# An antibody Fv modelled against Acinetobacter TonB

The starting design is an antibody Fv whose heavy and light chains sit across a largely helical surface of the energy transducer TonB, from the Acinetobacter calcoaceticus/baumannii complex. All structures and substitution effects are inferred from computational prediction, not measured.

Target: MGPPLTIVEAEKYKQQYQKKIFKIWDVPPSSIGMSASVKVFLSDSGEIEQIIFLDKEDPKFKSSIEKAIWRASPFVLPSNPEVRKQVRKFNIKFVAK

Starting design: VH: EVQLVESGGGLVQPGGSLRLSCAASGFTFSDYLMHWVRQAPGKGLEWVAYINPEEGVASYADSVKGRFTISADTSKNTAYLQMNSLRAEDTAVYYCARDNEGDGGRGPLAYWGQGTLVTVSS VL: DIQMTQSPSSLSASVGDRVTITCRASQSVLDELAWYQQKPGKAPKLLIYSGSSLQSGVPSRFSGSRSGTDFTLTISSLQPEDFATYYCQQYLRPPLTFGQGTKVEIK

A model of the two together, with the target as the first chain:
């Protein structure tokens, strides 16, 4: 049995959010080879409530990621309440290549 | 070549409604956020709202939430500001402005219209 | 909300003077800060973005700098056409707040 349809739909939205963020992300040349894992929390209107870096990061690398996430906000939320609840918290791994 | 032309300003009584338009040309309309910024007579600038025309996602200043609605019609290259339940403190010149980042993210405002005056008075 | 506090509210200076205007954010805006010039009856004109980047077509006598949450607009040699009101704006997070403005008058 596959995952519930609400989980599949939520993952589509989260993939769209990540794609938007990565399109906007201006990777500093000095950050090549670095990676960061980040949690993002959204309000019910799709605005940023919180950005949490899971580990300590180089300041330039961290700032570039913060700018990308803020510049991509607000995010489109699905109309289905169950799916909305799931997409309001999402994880991103940033890899500077 | 980038042009923004506001229209729809005028005199309206408190509690009334008015719809502003911002006709855009000279760029791919759906690529840029569109903003409204207002300025009360003799006062400073106040950001009001923006919309992403491609996604339809909008953001509002607290002073206008629930009363104003920003929208965009990509087929007409036009942004709108529907203003309801107008108050005296909404009296201002209303500018539309284009966000300058063509990647769908927020940036500074290098392109502005001429402004349209809204007066809310009894 | 992020409050932007400009200083001074107004100033008078002579042609050729070095003029500085400061803008302090109540919390971090990273470098997402713009400076605008506005003349009476006209729309604002973008001068500086990203804290220190000069907008195309803006004279090089205008510059911007950042120290933490403190931002400075400098006019290295004031010209008669620089009589205007100047605004800072943070554009990191909504609401996208402006400073209250600084009126620059030519003596």
């Amino acid at each position: 049995m596959g995952p519930p349809l609400t989980i599949v739909e939520a993952e589509k939205y989260k993939q769209q959010y990540q794609k938007k963020i990565f399109k906007i992300w201006d990777v500093p040349p000095s950050s090549i080879g670095m990676s960061a894992s980040v949690k993002v929390f959204l309000s019910d209107s799709g605005e940023i409530e919180q950005i949490i870096f899971l580990d300590k990061e180089d300041p330039k690398f961290k700032s570039s990621i913060e700018k990308a996430i803020w510049r991509a906000s607000p995010f489109v939320l699905p109309s289905n309440p169950e799916v909305r609840k799931q997409v309001r918290k999402f994880n991103i791994k940033f890899v500077a290549k | 070549e980038v042009q923004l032309v506001e229209s729809g300003g005028g005199l309206v009584q408190p509690g009334g409604s008015l719809r502003l338009s911002c006709a855009a040309s000279g760029f791919t309309f759906s690529d840029y956020l569109m903003h409204w910024v207002r300025q009360a007579p003799g006062k400073g600038l106040e950001w009001v709202a923006y919309i992403n025309p491609e996604e339809g996602v909008a953001s509002y200043a607290d002073s206008v939430k629930g009363r104003f609605t920003i929208s965009a019609d990509t087929s007409k290259n036009t942004a709108y500001l529907q203003m309801n339940s107008l108050r005296a403190e909404d009296t201002a010149v209303y500018y539309c402005a284009r966000d300058n980042e063509g990647d769908g993210g927020r940036g500074p405002l290098a392109y502005w219209g001429q402004g349209t005056l809204v007066t809310v008075s009894s | 909300d992020i409050q932007m506090t400009q200083s001074p509210s107004s100033l008078s200076a002579s042609v050729g003077d070095r003029v500085t205007i400061t803008c302090r954010a109540s919390q971090s805006v990273l470098d997402e800060l713009a400076w605008y010039q506005q003349k009476p009856g006209k729309a604002p004109k973008l001068l500086i973005y990203s804290g220190s980047s000069l907008q195309s077509g803006v004279p090089s006598r205008f510059s911007g700098s950042r120290s933490g949450t403190d931002f400075t607009l400098t006019i290295s040699s004031l010209q008669p056409e620089d009589f205007a009101t100047y605004y800072c704006q943070q554009y990191l997070r909504p609401p996208l707040t402006f400073g209250q403005g600084t009126k620059v008058e030519i003596k």

Numbering is sequential along each chain. Binder residues are marked heavy or light, and all others belong to TonB.

At the centre, heavy Arg106 in CDR-H3 hydrogen-bonds to Trp70, Arg71 and Ser73, while heavy Glu101 and heavy Asp103 form salt bridges with Arg71. In CDR-H2, heavy Tyr50 and heavy Val57 cover Pro74, heavy Glu55 pairs with Lys20, and heavy Ser59 hydrogen-bonds to Glu47. Light Leu30, light Asp31 and light Glu32 gather around Lys67, and light Leu92 and light Arg93 lie against Trp70.

## 1. Light Leu92

Changing light leucine 92 to tyrosine gives a large loss in predicted binding relative to the starting design. The leucine rests against Trp70, whereas the variant cannot be placed reliably on TonB. Tyrosine's hydroxyl, with its added reach and polarity, may suit this contact poorly.

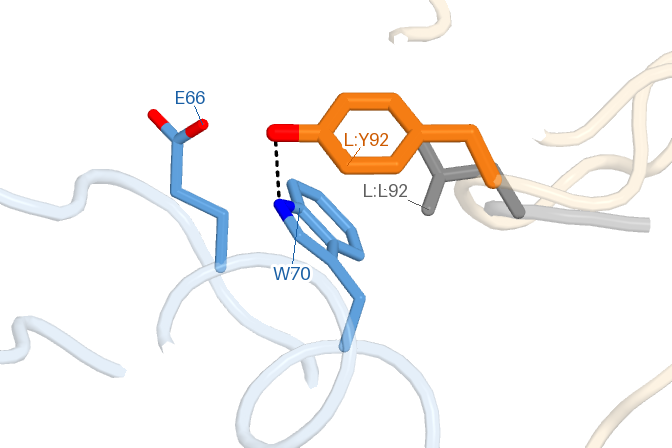
Light leucine 92 (gray) to tyrosine (orange), with target Glu66 and Trp70 in blue. In every panel, a dashed line is a polar contact in that particular model; only those that persist from model to model count as bonds in the text.

## 2. Heavy Arg106

The model indicates that heavy arginine 106 to tryptophan greatly weakens the interface. Arginine hydrogen-bonds to the backbone of Trp70 and Ser73, where a helix gives way to a loop. The variant's position is uncertain, but an indole, with one donor, probably cannot replace the several donors of a guanidinium group.

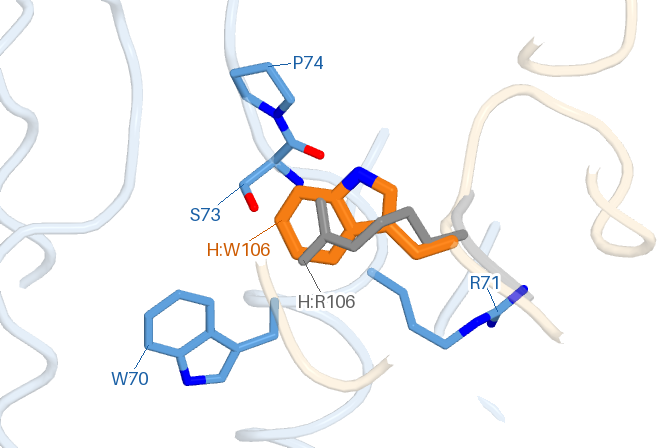
Heavy arginine 106 to tryptophan, overlaid on the earlier pose beside Trp70, Arg71, Ser73 and Pro74.

## 3. Heavy Tyr50 and Arg106, light Leu30

A variant combining heavy tyrosine 50 to arginine, heavy arginine 106 to glycine and light leucine 30 to phenylalanine is far inferior to the start in predicted binding. It alters residues touching Pro74, Glu66 and Lys67, removes the central hydrogen-bonding side chain, and yields no dependable arrangement. Losing that side chain is a plausible cause, though not an isolated one.

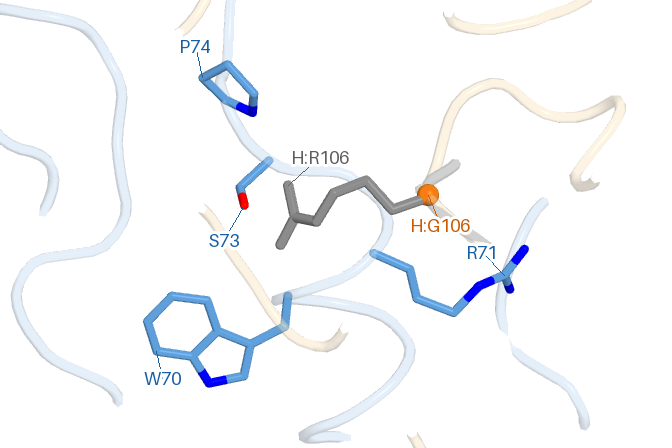
Heavy arginine 106 to glycine, overlaid on the earlier pose beside Trp70, Arg71, Ser73 and Pro74.

## 4. Heavy Arg106

For heavy arginine 106 to phenylalanine, the result is a large loss in computed binding against the start. The model settles on no clear complex. Phenylalanine's side chain donates no hydrogen bonds, which reinforces the inference that aromatic bulk cannot replace arginine's polar contacts.

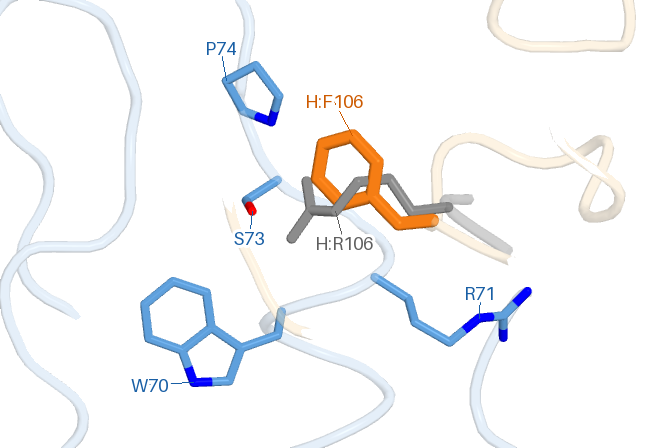
Heavy arginine 106 to phenylalanine, overlaid on the earlier pose beside Trp70, Arg71, Ser73 and Pro74.

## 5. Light Leu30

Light leucine 30 to glutamate is predicted to weaken the starting interface severely. Leucine lies along Glu66 and Lys67, and the variant's contacts are unresolved. Although glutamate might pair with the lysine, it would also replace nonpolar packing with a negative charge near Glu66.

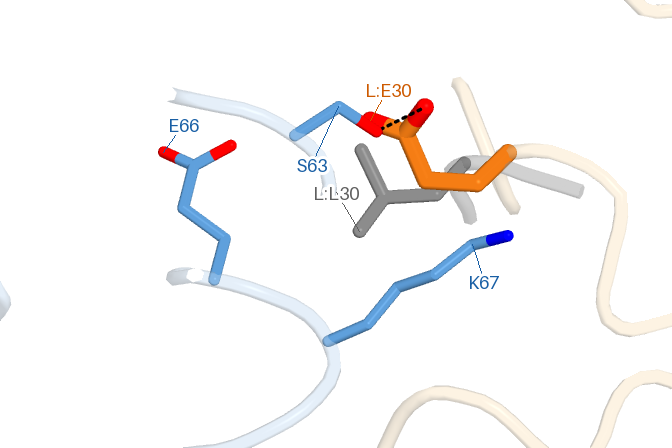
Light leucine 30 to glutamate, with Ser63, Glu66 and Lys67.

## 6. Heavy Val57

Set against the start, heavy valine 57 to serine is far inferior in modelled binding. Valine contacts Pro74 and Val76, while the variant has no trustworthy placement. A small polar side chain probably covers this hydrophobic patch inadequately.

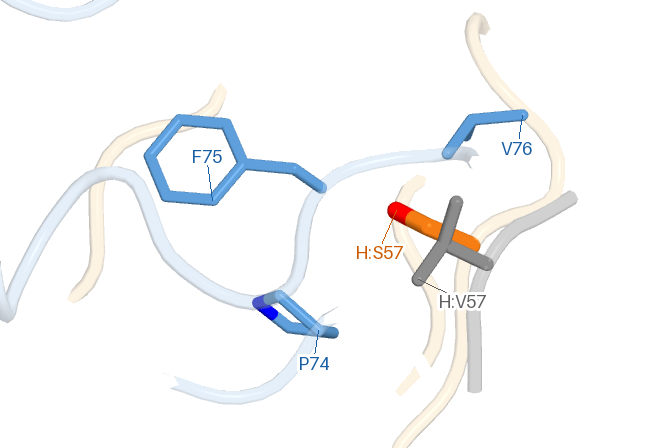
Heavy valine 57 to serine, with Pro74, Phe75 and Val76.

## 7. Heavy Glu101

Heavy glutamate 101 to leucine brings a gain in predicted binding, and this variant replaces the start as the best design so far. Leucine gives up the salt bridge to Arg71 but still lies against that residue. Arginine offers methylene groups and a flat face as well as charge, so nonpolar contact may serve here without the cost of desolvating a carboxylate. In this design, heavy Asp103 pairs with Lys23 instead of Arg71.

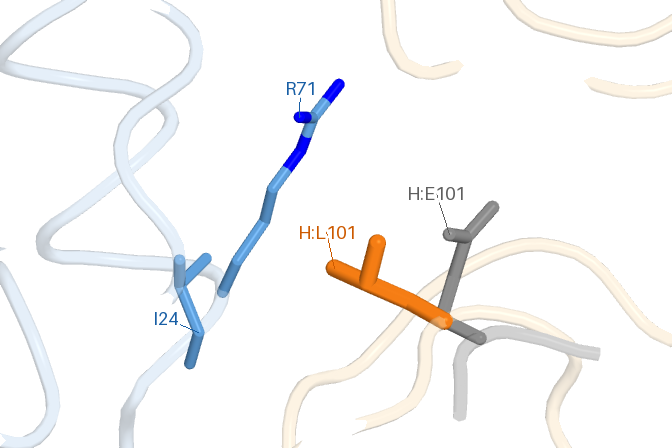
Heavy glutamate 101 to leucine, with Ile24 and Arg71.

## 8. Heavy Asp103, light Leu30 and Pro94

Together, heavy aspartate 103 to tryptophan, light leucine 30 to tyrosine and light proline 94 to lysine greatly weaken the modelled interface relative to variant 7. The original residues respectively pair with Lys23, cover Glu66 and Lys67, and graze Glu47. No reliable complex emerges, and the effects of added bulk, altered charge and loop flexibility cannot be separated.

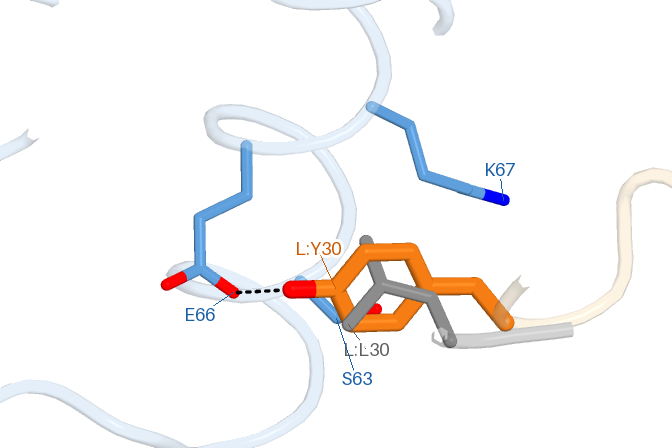
Light leucine 30 to tyrosine, with Ser63, Glu66 and Lys67.

## 9. Heavy Leu101 and Asp103, light Leu30

With heavy leucine 101 to serine, heavy aspartate 103 to glutamate and light leucine 30 to glutamate, predicted binding is far inferior to that of variant 7. The leucines against Arg71 and against Glu66 and Lys67 both become polar, and the partner of Lys23 lengthens. The new contacts are uncertain, but light Glu30, already unfavorable alone, may suffice to explain the loss.

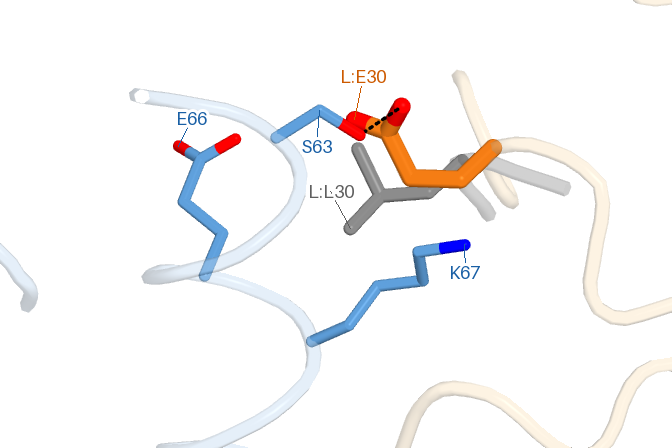
Light leucine 30 to glutamate, with Ser63, Glu66 and Lys67.

## 10. Heavy Tyr50, Ser59 and Asp103

Heavy tyrosine 50 to phenylalanine, heavy serine 59 to asparagine and heavy aspartate 103 to histidine yield a gain in computed binding over variant 7, and all three are carried forward. Phenylalanine keeps the Pro74 contact, asparagine keeps the hydrogen bond to Glu47, and histidine rests against Lys23 without the former salt bridge. That charge pair appears dispensable, but the contacts neither explain the gain nor single out one substitution.

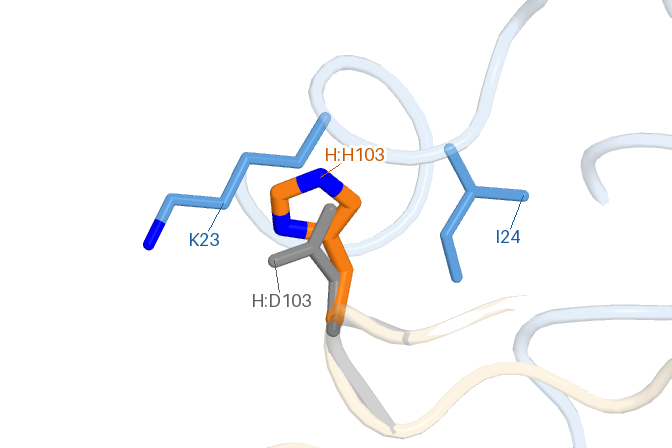
Heavy aspartate 103 to histidine, with Lys23 and Ile24.

## 11. Heavy Val57

According to the model, heavy valine 57 to phenylalanine leaves the interface about as strong as in variant 10, so valine stays. The ring still covers Pro74 and Val76, and light Pro94 gains contact with Pro74. In a possible trade-off, heavy Phe50 loses Pro74, heavy Glu55 loses Val76, and heavy Asn59 loses its bond to Glu47.

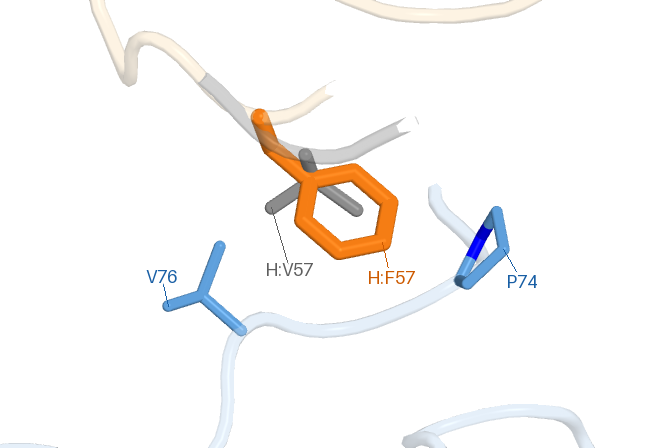
Heavy valine 57 to phenylalanine, with Pro74 and Val76.

## 12. Heavy Asn59, light Glu32 and Arg93

The variant with heavy asparagine 59 to phenylalanine, light glutamate 32 to lysine and light arginine 93 to glutamine is far inferior to variant 10 in expected binding. The replaced residues supply a hydrogen bond to Glu47, a salt bridge (now to Arg71) and contact with Trp70. The new complex is poorly defined, and repulsion of light Lys32 by Lys67 and Arg71 is only one possible cause.

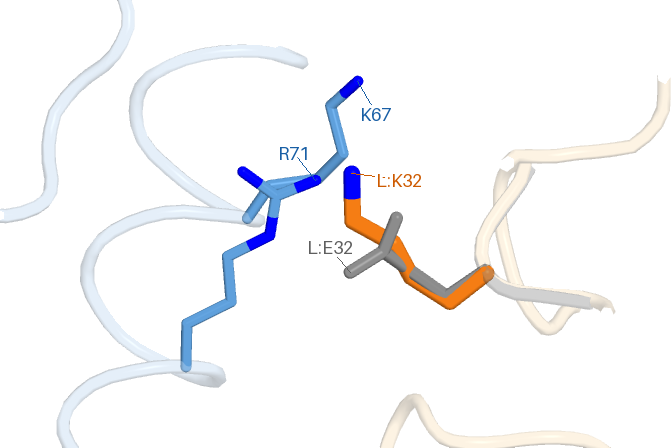
Light glutamate 32 to lysine, overlaid on the earlier pose beside Lys67 and Arg71.

## 13. Light Leu92

Light leucine 92 to phenylalanine gives approximate parity with variant 10 in predicted binding and is not retained. Both side chains lie against Trp70. Tolerance of this ring suggests that tyrosine's difficulty lies in its hydroxyl, although the two are tested with different heavy chains.

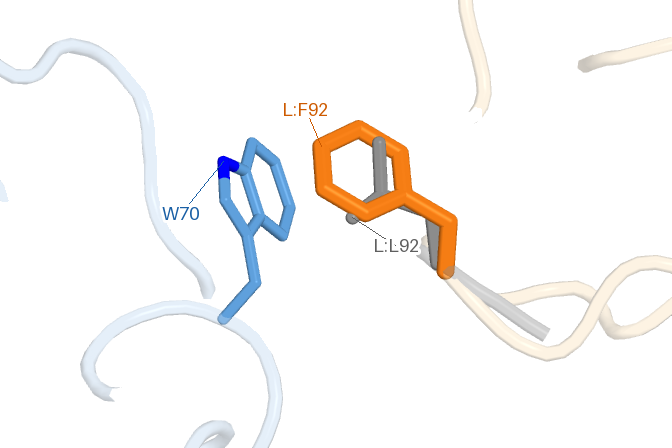
Light leucine 92 to phenylalanine, with Trp70.

## 14. Heavy Asn52, Gly104 and Gly105

Changing heavy asparagine 52, heavy glycine 104 and heavy glycine 105 all to leucine is predicted to weaken the interface of variant 10 greatly. Heavy Leu52 meets Pro74 and heavy Leu105 meets Ile24. However, Lys20 loses both its hydrogen bond to the backbone at heavy position 104 and its salt bridge with heavy Glu55, and heavy His103 leaves Lys23. The added packing apparently fails to compensate.

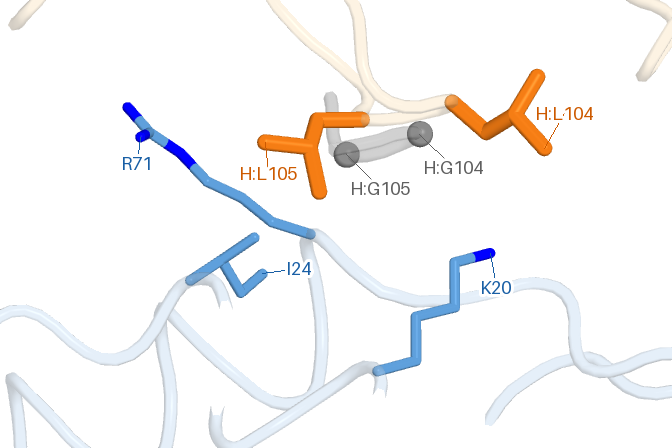
Heavy glycines 104 and 105 to leucine, with Lys20, Ile24 and Arg71.

## 15. Heavy Phe50 and Asn59, light Leu92

Set against variant 10, heavy phenylalanine 50 to leucine, heavy asparagine 59 to serine and light leucine 92 to methionine give superior predicted binding, making this the best design so far. Leucine only brushes Pro74, the restored serine still bonds to Glu47, and methionine maintains contact with Trp70. Flexible methionine may fit the indole better, but the contacts do not establish which substitution helps.

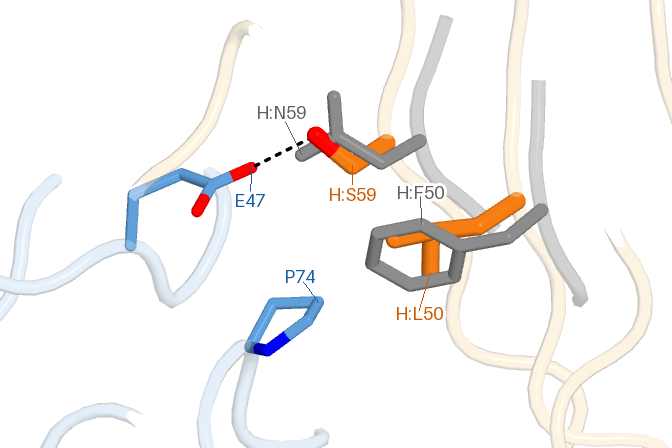
Heavy asparagine 59 to serine and heavy phenylalanine 50 to leucine, with Glu47 and Pro74.

## 16. Heavy Gly105

Heavy glycine 105 to proline causes a large loss in modelled binding relative to variant 15. Proline presses against Ile24 and Arg71, which glycine only skims, but heavy Leu101 and heavy Arg106 lose their packing with Arg71, and heavy His103 loses Lys23. Proline's bulk or restricted backbone probably displaces its neighbours.

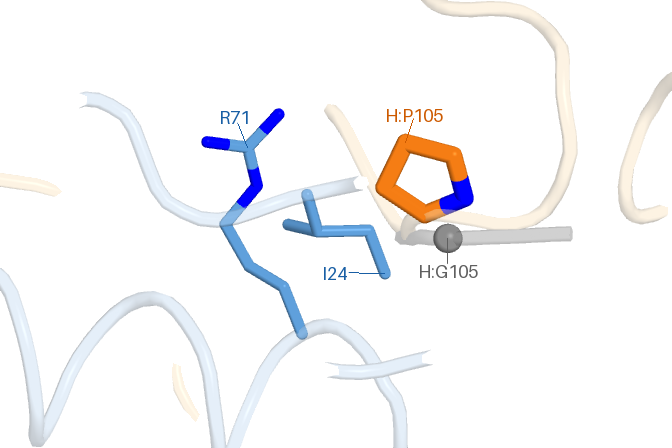
Heavy glycine 105 to proline, with Ile24 and Arg71.

## 17. Light Leu30

In the model, light leucine 30 to arginine sharply weakens the interface of variant 15. Arginine retains contact with Glu66 but not Lys67, while light Glu32 also loses Lys67 and light Met92 loses Trp70. Since either charge fares badly here, the site seems to favor a nonpolar side chain spanning the hydrocarbon portions of Glu66 and Lys67.

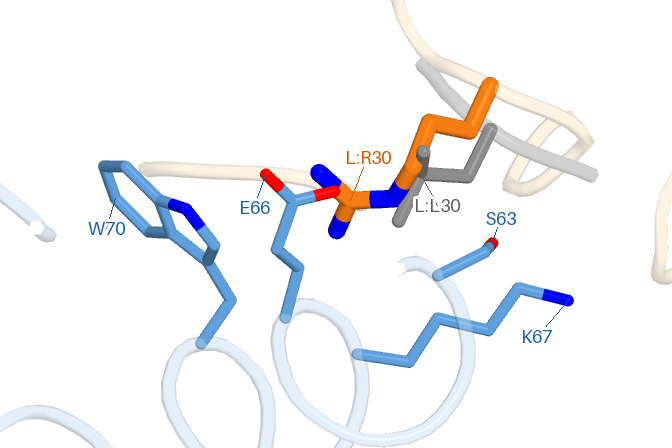
Light leucine 30 to arginine, with Ser63, Glu66, Lys67 and Trp70.

## What TonB asks of a binder

Variant 15 is the best design overall, with a confidently modelled interface and far better predicted binding than the start. It carries heavy Leu50, heavy Leu101, heavy His103 and light Met92.

Final design: VH: EVQLVESGGGLVQPGGSLRLSCAASGFTFSDYLMHWVRQAPGKGLEWVALINPEEGVASYADSVKGRFTISADTSKNTAYLQMNSLRAEDTAVYYCARDNLGHGGRGPLAYWGQGTLVTVSS VL: DIQMTQSPSSLSASVGDRVTITCRASQSVLDELAWYQQKPGKAPKLLIYSGSSLQSGVPSRFSGSRSGTDFTLTISSLQPEDFATYYCQQYMRPPLTFGQGTKVEIK

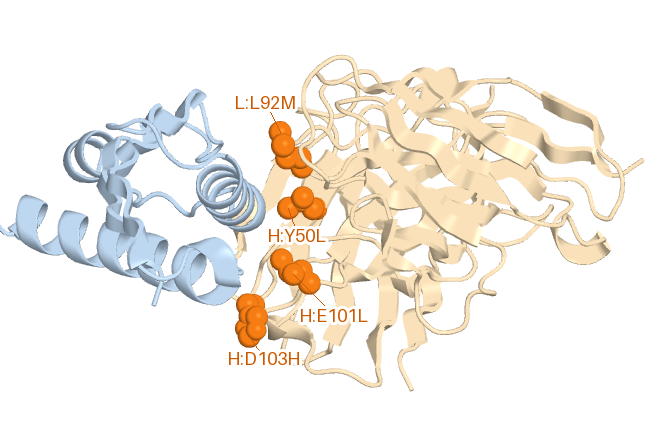
The final complex, with TonB in pale blue, the binder in pale orange and side chains that differ from the start as orange spheres.

The predictions favor arginine at heavy 106, bonded to the backbone of Trp70 and Ser73, with nonpolar contacts around it. These are leucine at heavy 101 against Arg71, valine or phenylalanine at heavy 57 over Pro74 and Val76, leucine at light 30 across Glu66 and Lys67, and methionine, leucine or phenylalanine at light 92 against Trp70.

The favored design also keeps acids at heavy 55, light 31 and light 32, facing Lys20, Lys67 and Arg71, as well as light Arg93 against Trp70, although none is tested alone. Heavy 59 accepts serine or asparagine as a partner for Glu47, heavy 103 can meet Lys23 without a salt bridge, and heavy 50 need not be aromatic.

The predictions disfavor aromatic replacements at heavy 106, either charge at light 30, serine at heavy 57, tyrosine at light 92, and bulky or rigid replacements in the glycine pair at heavy 104 and 105, where new contacts come at the expense of existing ones.